Design review: a 63-residue minibinder against an HD domain-containing protein

The most distinctive residue of this site is an arginine on a target helix, set in a surface that also offers glutamates, small alanines and a few leucines. The target is an HD domain-containing protein from Bacillota, and the binder is a small helical protein that meets it mainly through its N-terminal loop and first helix. All structures and all effects on binding described here are computed by a structure prediction model; none has been measured in a laboratory.

Target sequence: MDCLQKIWEHPLYQEHYRKLQKLERERELCCHTLEHFLDVARLTYIYALEEGLSVSRKVIYAAGLLHDIGKDLQYTDGIPHEESSAQIAARILPDCEVSREEQEIIVDLILTHRKKKKACKARLNELFYKADKGSRNCLICPASSQCSWSDEKKNLKIHY

Starting binder sequence: SLYEGWTRDEARVLYRAHLRSHARENGQLIATASPAIVRRFRRRFRRERPRLAARLERVLGLQ

Structure prediction before any mutation:
């Protein structure tokens, strides 16, 4: 039984994922798709391996899948999506054969992924923040003019 | 809404994740922190998110 597949197939995950896709497409926003979630996970894991960190691939990929899932509630209710995503994750993860300690680590990654200051002082959290920021392909994003990111934050040059 | 009425287990995960986040902002690991340090992070969480902390603590019996 694959924990990541259980997260993806979870009814609550699918509910929020569908709402998120619909909202971003209807409003012509920068889309937060499964491709983005997996890119964040892959980049985090690559960075961790390059630095020789002892990390859980399961934890990293679970955090990737879940970190933006509550963004639909940010669009509709104004809830900061790291907070709504954390609450959704806390509801989903117990059904996915994820230990309590793993759940706490995943939810902490989610809570800190939007702020560099909150991510610093733990290397995995810093790499997750870096991967989340670095995974967006802003050069070809059709919603670039509507994006809330400053030009400094946008990925306007090709980097590793 | 969907995110009220936490079970005790859900509340524990959320509460401890918030404490980890505050500990990390101060360069500390909650897993190795002394009881005095843990109490400091609980107080900080209560100051920054008083409603959330109170709800989670009520479910967890941390009065």
């Amino acid at each position: 039984m694959d924990c990541l597949q259980k997260i993806w197939e979870h009814p609550l995950y699918q509910e929020h994922y569908r709402k998120l896709q619909k909202l971003e497409r209807e409003r012509e926003l920068c889309c937060h798709t499964l491709e983005h979630f997996l890119d964040v996970a892959r980049l985090t894991y690559i960075y961790a391996l390059e630095e020789g960190l002892s990390v859980s691939r399961k934890v990293i990929y679970a955090a990737g899948l879940l970190h933006d899932i509550g963004k639909d509630l940010q669009y509709t209710d104004g809830i900061p999506h790291e907070e709504s995503s954390a609450q959704i994750a806390a509801r989903i993860l117990p059904d996915c054969e994820v230990s309590r300690e793993e759940q706490e680590i995943i939810v902490d990654l989610i809570l800190t992924h939007r702020k560099k200051k909150k991510a610093c002082k733990a290397r995995l959290n810093e790499l997750f923040y870096k991967a989340d920021k670095g995974s967006r392909n802003c050069l070809i994003c059709p919603a670039s003019s509507q994006c809330s990111w400053s030009d400094e934050k946008k990925n306007l040059k090709i980097h590793y | 809404s969907l995110y009220e009425g936490w079970t005790r287990d859900e509340a524990r995960v959320l509460y401890r994740a918030h404490l980890r986040s505050h500990a990390r902002e101060n360069g500390q690991l909650i897993a190795t922190a002394s009881p005095a340090i843990v109490r400091r992070f609980r107080r900080r969480f209560r100051r920054e998110r008083p409603r959330l902390a109170a709800r989670l603590e009520r479910v967890l019996g941390l009065q």

The arginine is the target's R91. In the starting design, binder E10 forms a salt bridge with it. Further along the same binder helix, D9 pairs with target R100, R16 with target E104 and R24 with target D108, while L14 lies against target A86, Q87 and A90. Each design below is compared with the parent sequence, meaning the best design so far.

1. The first design combines E10P + L14D, both in the binder's first helix. It is a poorer predicted binder than the parent sequence, which stays unchanged. In the parent, E10 pairs with target R91 and L14 covers target A86, Q87 and A90. The variant's placement is too uncertain for new contacts to be read. A likely reason is that proline disrupts helices, though the two substitutions are not separated.

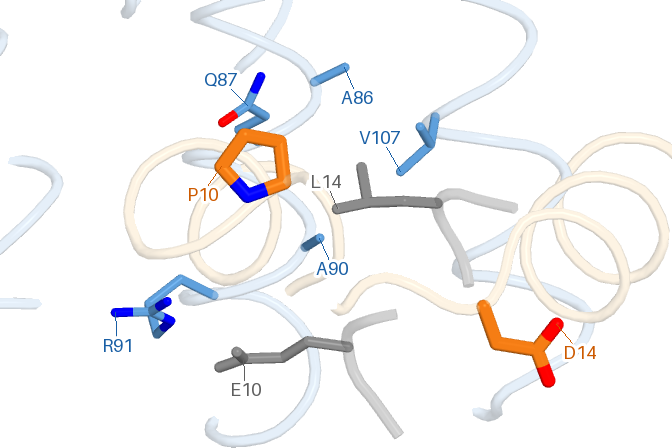
Close-up of L14D and E10P laid onto the earlier design's pose, with the old side chains in gray, the new ones in orange and target residues A86, Q87, A90, R91 and V107 in blue. These views use one predicted model apiece and draw its polar contacts as dashes; the text follows the consensus of the predictions, so the two can differ.

2. The next design carries one substitution, R55S, in the binder's third helix. Predicted affinity is far higher, and R55S is carried forward in a new parent sequence. Neither the arginine nor the serine has a lasting contact with the target. The changes appear elsewhere: the backbone of S1 now hydrogen-bonds to target R91 and W6 leans on the same arginine, while Y3 loses target Q87 and L14 loses target A90. These contacts don't explain why so distant a substitution has so large an effect.

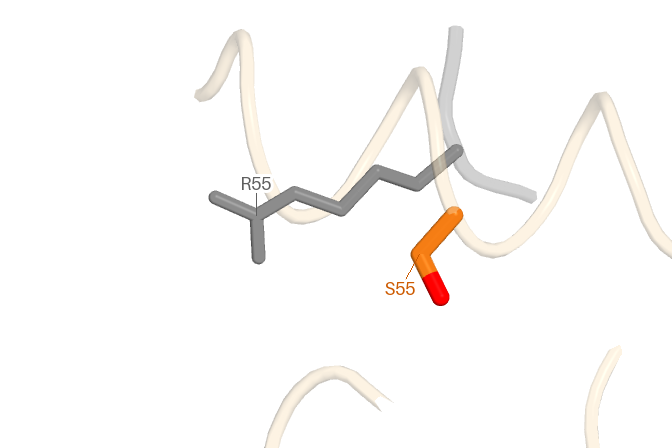
Close-up of R55S, with no target residue close enough to be drawn.

3. This design pairs L14F in the first helix with L29F in the loop after it. The calculation disfavors it, and the parent sequence stands. F14 reaches more of the target than L14 did, adding A90 and V107 to A86 and Q87. F29, however, loses the contact L29 had with target K121, and the S1 backbone hydrogen bond to target R91 disappears. Perhaps the larger ring at position 14 costs more in fit than it gains in contact, but the pair is not resolved.

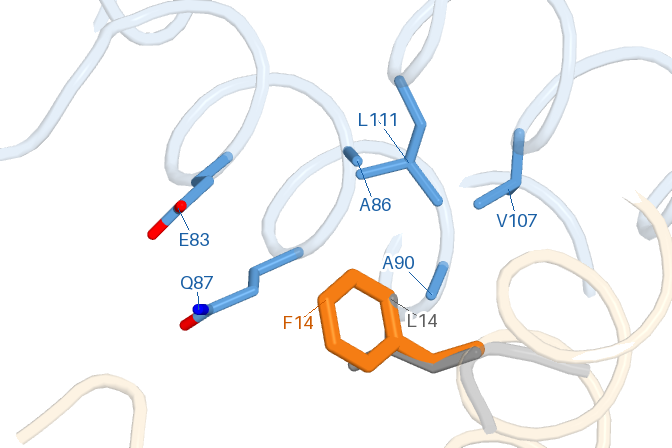
Close-up of L14F, with target residues E83, A86, Q87, A90, V107 and L111 drawn.

4. Here L2F, in the N-terminal loop, is joined by E25G near the end of the first helix. The pair scores below the parent sequence and is not kept. F2 holds on to target L73 and Q87 and adds S84 and I88. G25 has no side chain to replace the contact between E25 and target K118, and the S1 backbone hydrogen bond to target R91 is lost again. One plausible cost is the loss of a negative charge beside a lysine; the share due to L2F is unknown.

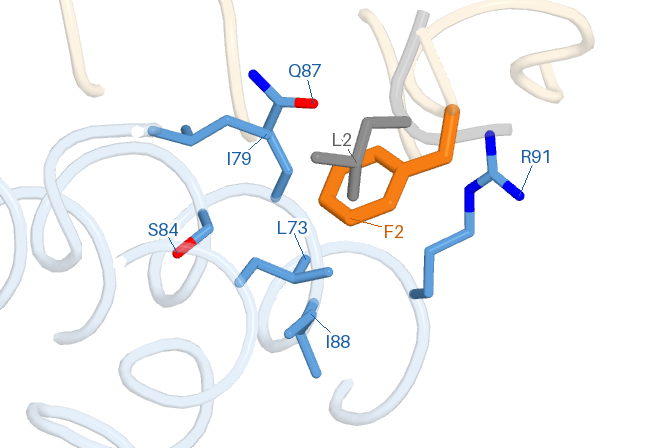
Close-up of L2F, with target residues L73, I79, S84, Q87, I88 and R91 drawn.

5. The same loop position is changed again in L2V + E10K. Predicted affinity is far lower, so the parent sequence remains. V2 keeps target Q87 and gains a backbone hydrogen bond to target R91, but the smaller side chain no longer touches target L73. At position 10, a glutamate that only grazed the target becomes a lysine resting against R91 and P94. Placing a positive charge beside an arginine probably hurts, although L2V may share the blame.

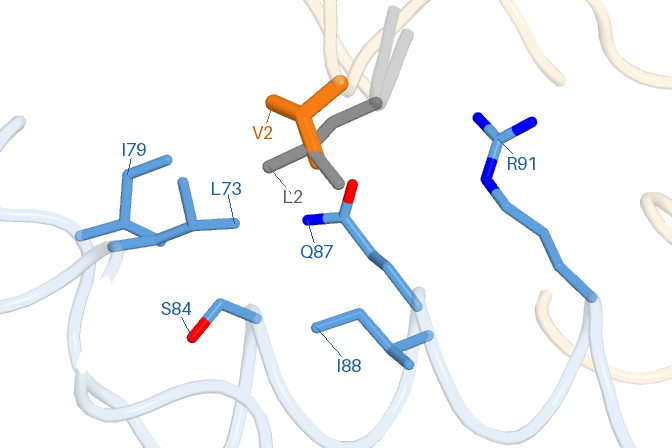
Close-up of L2V, with target residues L73, I79, S84, Q87, I88 and R91 drawn.

6. R16V + E25D changes two charged positions of the first helix. The result is a poorer predicted binder, and neither substitution is adopted. R16 forms a salt bridge with target E104, whereas V16 only touches that residue. D25 gives up target K118 for a salt bridge with target K115. Binder R20 also loses its own salt bridge with E104. The likeliest cost is the lost charge pairing at E104, with the part played by E25D left open.

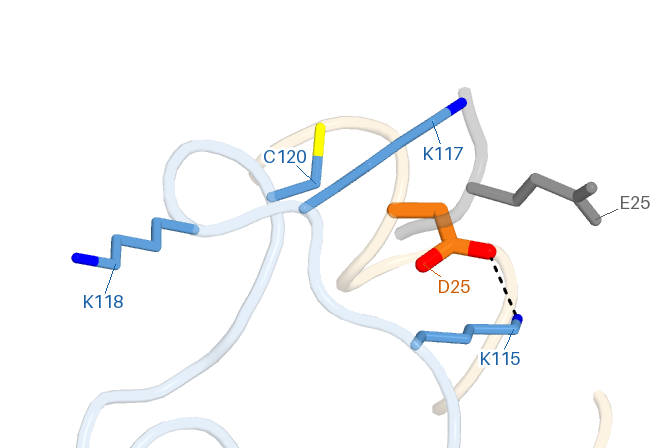
Close-up of E25D, with target residues K115, K117, K118 and C120 drawn.

7. In A17I + E25W, two first-helix residues are replaced by bulkier ones. The calculation strongly disfavors this design, and the parent sequence is retained. A17 had lain against target V107 and D108, and E25 against target K118. The model no longer places the binder reliably, so no new contacts can be described. Added bulk where the small alanine meets the target may be part of the problem, but either substitution could be responsible.

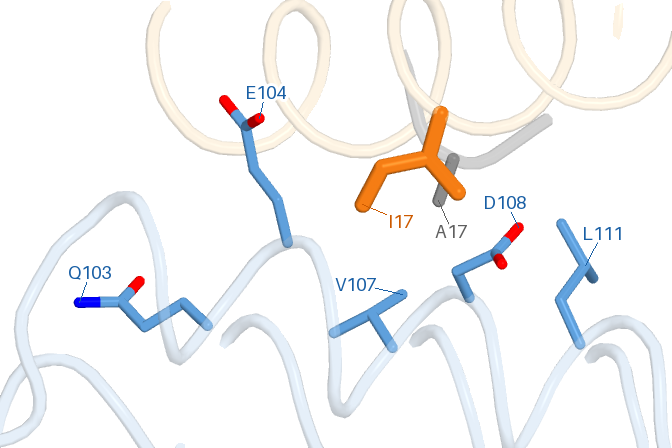
Close-up of A17I, with target residues Q103, E104, V107, D108 and L111 drawn.

8. Y3A + E25D alters the N-terminal loop and the far end of the first helix. Together they are expected to reduce affinity, and the parent sequence is unchanged. Y3 has no lasting contact in this parent, and A3 just brushes target Q87 and R91. D25 again exchanges target K118 for a salt bridge with K115. The backbone hydrogen bond to target R91 passes from S1 to L2, and L2 leaves target L73. With contacts both gained and lost, the interface offers no clear reason for the drop.

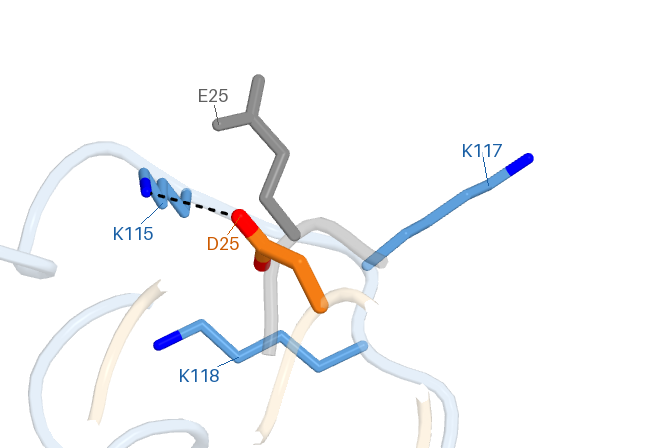
Close-up of E25D, with target residues K115, K117 and K118 drawn.

9. H18L is a single substitution in the middle of the first helix. This design scores above the parent sequence and replaces it, so L18 is carried forward. Both the histidine and the leucine sit against target L111. Around them, L2 gains a backbone hydrogen bond to target R91 and W6 reaches target A90, while V13 loses target V107. A nonpolar side chain probably suits a leucine neighbor better than a polar one does.

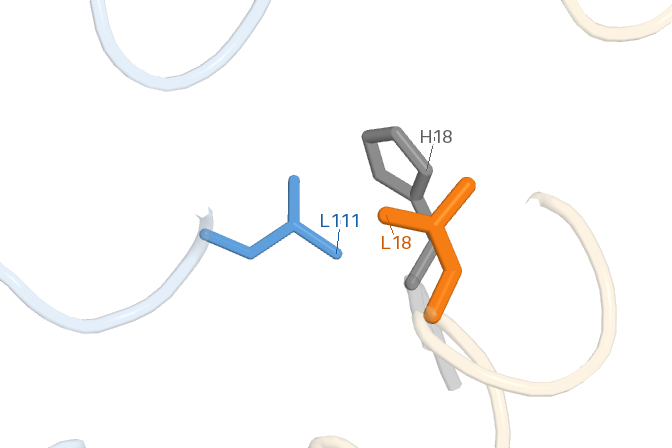
Close-up of H18L, with target residue L111 drawn.

10. L18H + R49Y restores histidine at position 18 and changes a loop residue before the third helix. Predicted affinity is higher, and both substitutions enter the parent sequence. H18 again lies against target L111. R49 had formed a salt bridge with target E83; Y49 keeps the contact without the charge pairing, and Y3 regains target Q87. This parent differs from the one set by R55S only in R49Y, and it ranks above that design by way of H18L, so the gain over it traces to tyrosine. Its aromatic surface may make up for the lost salt bridge.

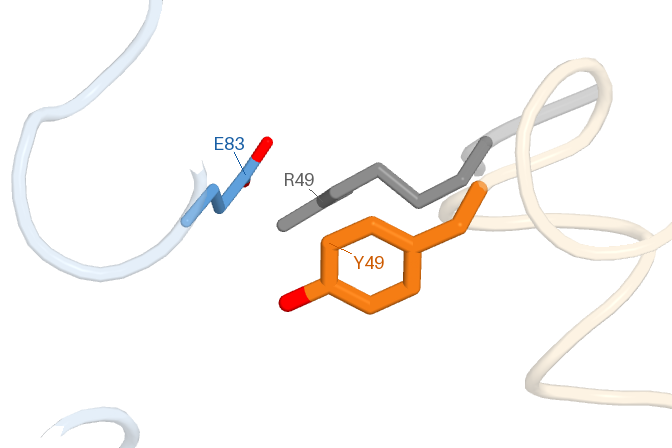
Close-up of R49Y, with target residue E83 drawn.

11. V13H swaps a first-helix valine for histidine. It is a far poorer predicted binder, and the parent sequence keeps its valine. V13 rests against target Q103 and E104. With histidine there, the model finds no dependable placement, so the new side chain's surroundings cannot be read. The larger, more polar ring presumably fits this spot badly.

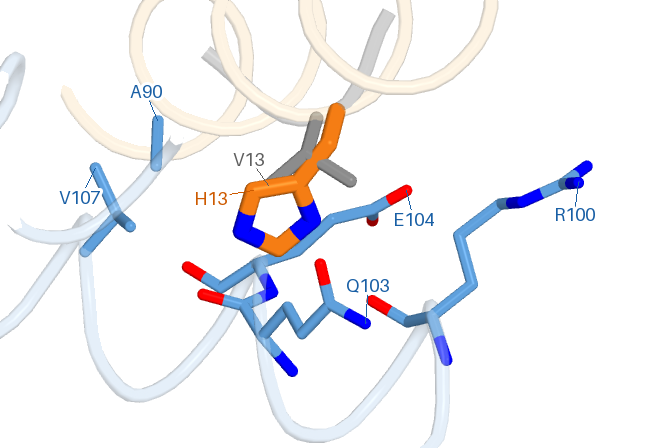
Close-up of V13H laid onto the earlier design's pose, with target residues A90, R100, Q103, E104 and V107 drawn.

12. S1Q changes the very first binder residue. Predicted affinity falls far below that of the parent sequence, which is kept. The backbone of S1 hydrogen-bonds to target R91; with Q1 that bond is gone and only a slight touch remains. The longer side chain may disturb how the chain's end settles, yet one lost hydrogen bond hardly accounts for so large a drop.

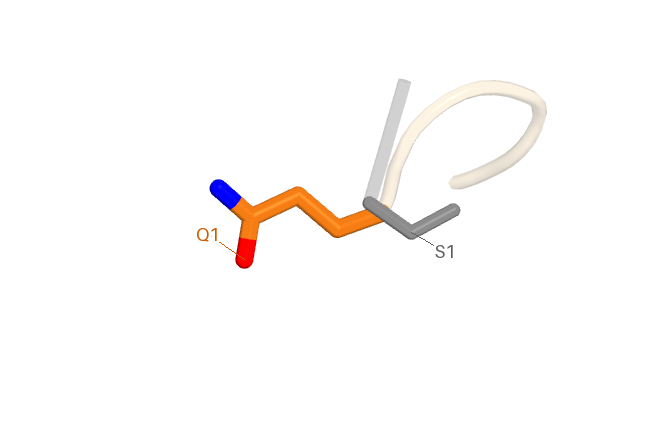
Close-up of S1Q, with no target residue close enough to be drawn.

13. R12W replaces a first-helix arginine with tryptophan. The calculation rates it about level with the parent sequence, and the substitution is not carried forward. R12 forms a salt bridge with target E104 but also lies close to target R100, which has the same charge. W12 does little more than graze R100. Losing a favorable pairing and an unfavorable one together could explain the near balance.

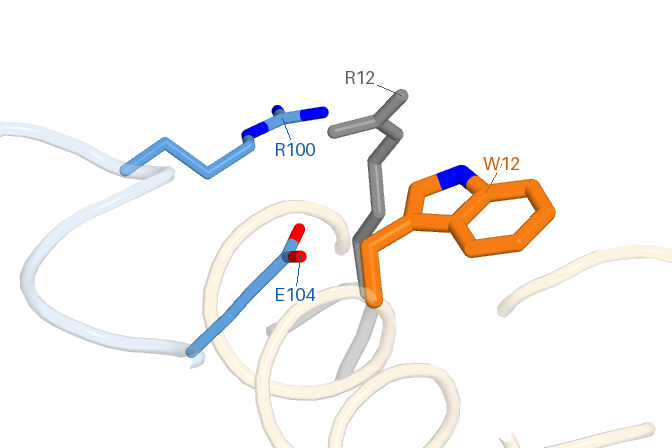
Close-up of R12W, with target residues R100 and E104 drawn.

14. Y3W + E4D makes two neighboring changes in the N-terminal loop. The pair scores far below the parent sequence and is dropped. W3 leaves target Q87 for I79, while position 4 keeps its backbone hydrogen bond to target R91. H18 even gains a hydrogen bond to target E83. The bulkier ring at position 3 may be poorly accommodated, but the contacts do not account for the size of the loss.

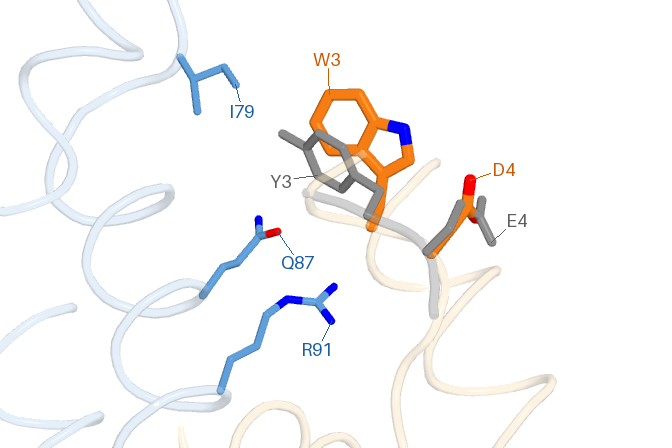
Close-up of Y3W and E4D, with target residues I79, Q87 and R91 drawn.

15. W6T shortens a loop residue just ahead of the first helix. It is expected to reduce affinity, and W6 stays in the parent sequence. The tryptophan covers target Q87 and R91, whereas T6 makes only a faint contact with R91. The backbone hydrogen bonds from S1 and L2 to R91 vanish as well, despite new contacts from L14 and A17. The lost aromatic surface is the simplest explanation.

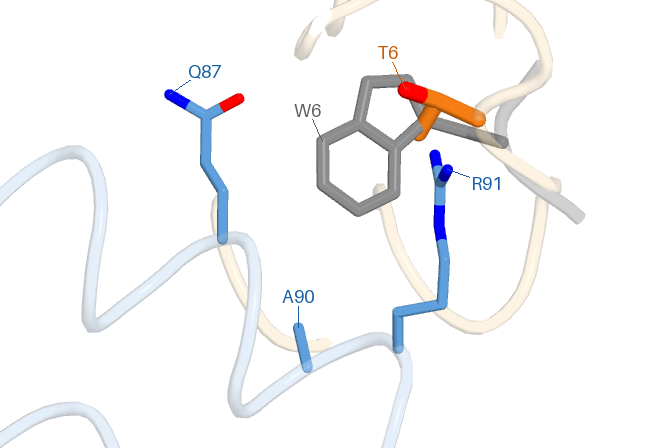
Close-up of W6T, with target residues Q87, A90 and R91 drawn.

16. W6K + R24K puts lysine at both ends of the first-helix region. The design is strongly disfavored by the calculation, and the parent sequence holds. W6 covers target Q87 and R91; R24 pairs with target D108 and touches K121 and A122. No trustworthy placement emerges for the variant. A lysine near target R91 would bring like charges together, a probable fault, but the effect of R24K is not isolated.

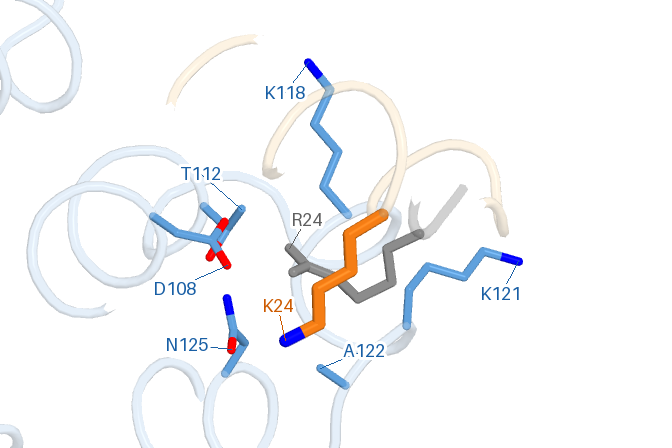
Close-up of R24K laid onto the earlier design's pose, with target residues D108, T112, K118, K121, A122 and N125 drawn.

17. Y3R + D9W changes a loop residue and one near the start of the first helix. Predicted affinity is far lower, and neither substitution is adopted. Y3 had lain against target Q87, while R3 only skims target R91. D9 had a salt bridge with target R100; W9 touches R100 and hydrogen-bonds to target Q103 instead. Loss of the opposite charge facing R100 is a likely contributor, inseparable here from Y3R.

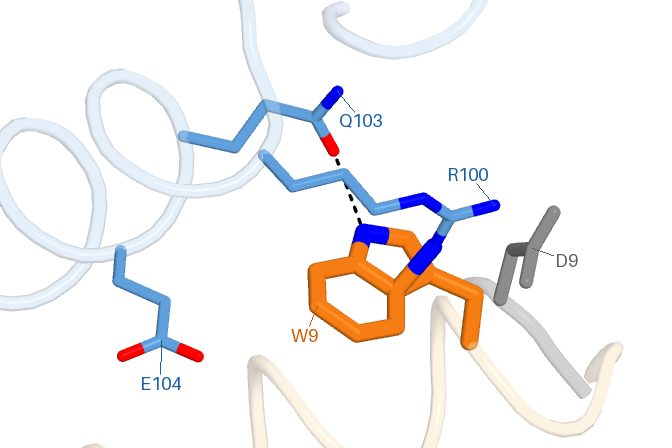
Close-up of D9W, with target residues R100, Q103 and E104 drawn.

The best design overall is therefore the parent sequence set by the tenth design. It differs from the start only by R49Y and R55S, and it is a far better predicted binder than the starting design.

Final binder sequence: SLYEGWTRDEARVLYRAHLRSHARENGQLIATASPAIVRRFRRRFRREYPRLAASLERVLGLQ

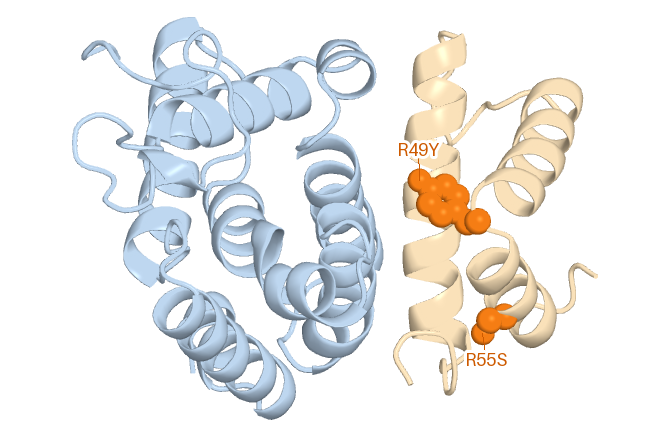
The whole final complex, with the target in pale blue, the binder in pale orange and the side chains that differ from the start, R49Y and R55S, as orange spheres.

What this target wants from a binder

The predictions favor an N-terminal loop that gathers around target R91. Serine at position 1 and tryptophan at position 6 have the clearest support, since S1Q and W6T each lower predicted affinity alone. Leucine at position 2 and tyrosine at position 3 are also favored, but their replacements were tried only in pairs.

Along the first helix, the predictions favor charges opposite to the target's: D9 facing R100, R16 and R20 facing E104, and R24 facing D108. The evidence for D9, R16 and R24 comes from paired substitutions, and R20 was never changed. R12 appears replaceable, at least by tryptophan. Between the charges, V13 is well supported against histidine, while L14 and the small A17 are favored more tentatively. Position 18 accepts histidine or leucine against target L111; leucine ranked higher beside R49 and was not tried beside Y49.

Beyond the helix, tyrosine at position 49 is favored against target E83, and serine at position 55 is strongly favored for reasons the contacts do not reveal.

What the predictions advise against is added positive charge near R91, a shortened side chain at position 6, and histidine at position 13. Proline at position 10 and extra bulk at position 17 are also suspect, though neither was tested alone. Position 25 is unsettled: glycine, aspartate and tryptophan all appeared in losing designs, always beside another change. More contacts alone are a poor guide, as L14F and L2F each touched more of the target in designs that ranked lower.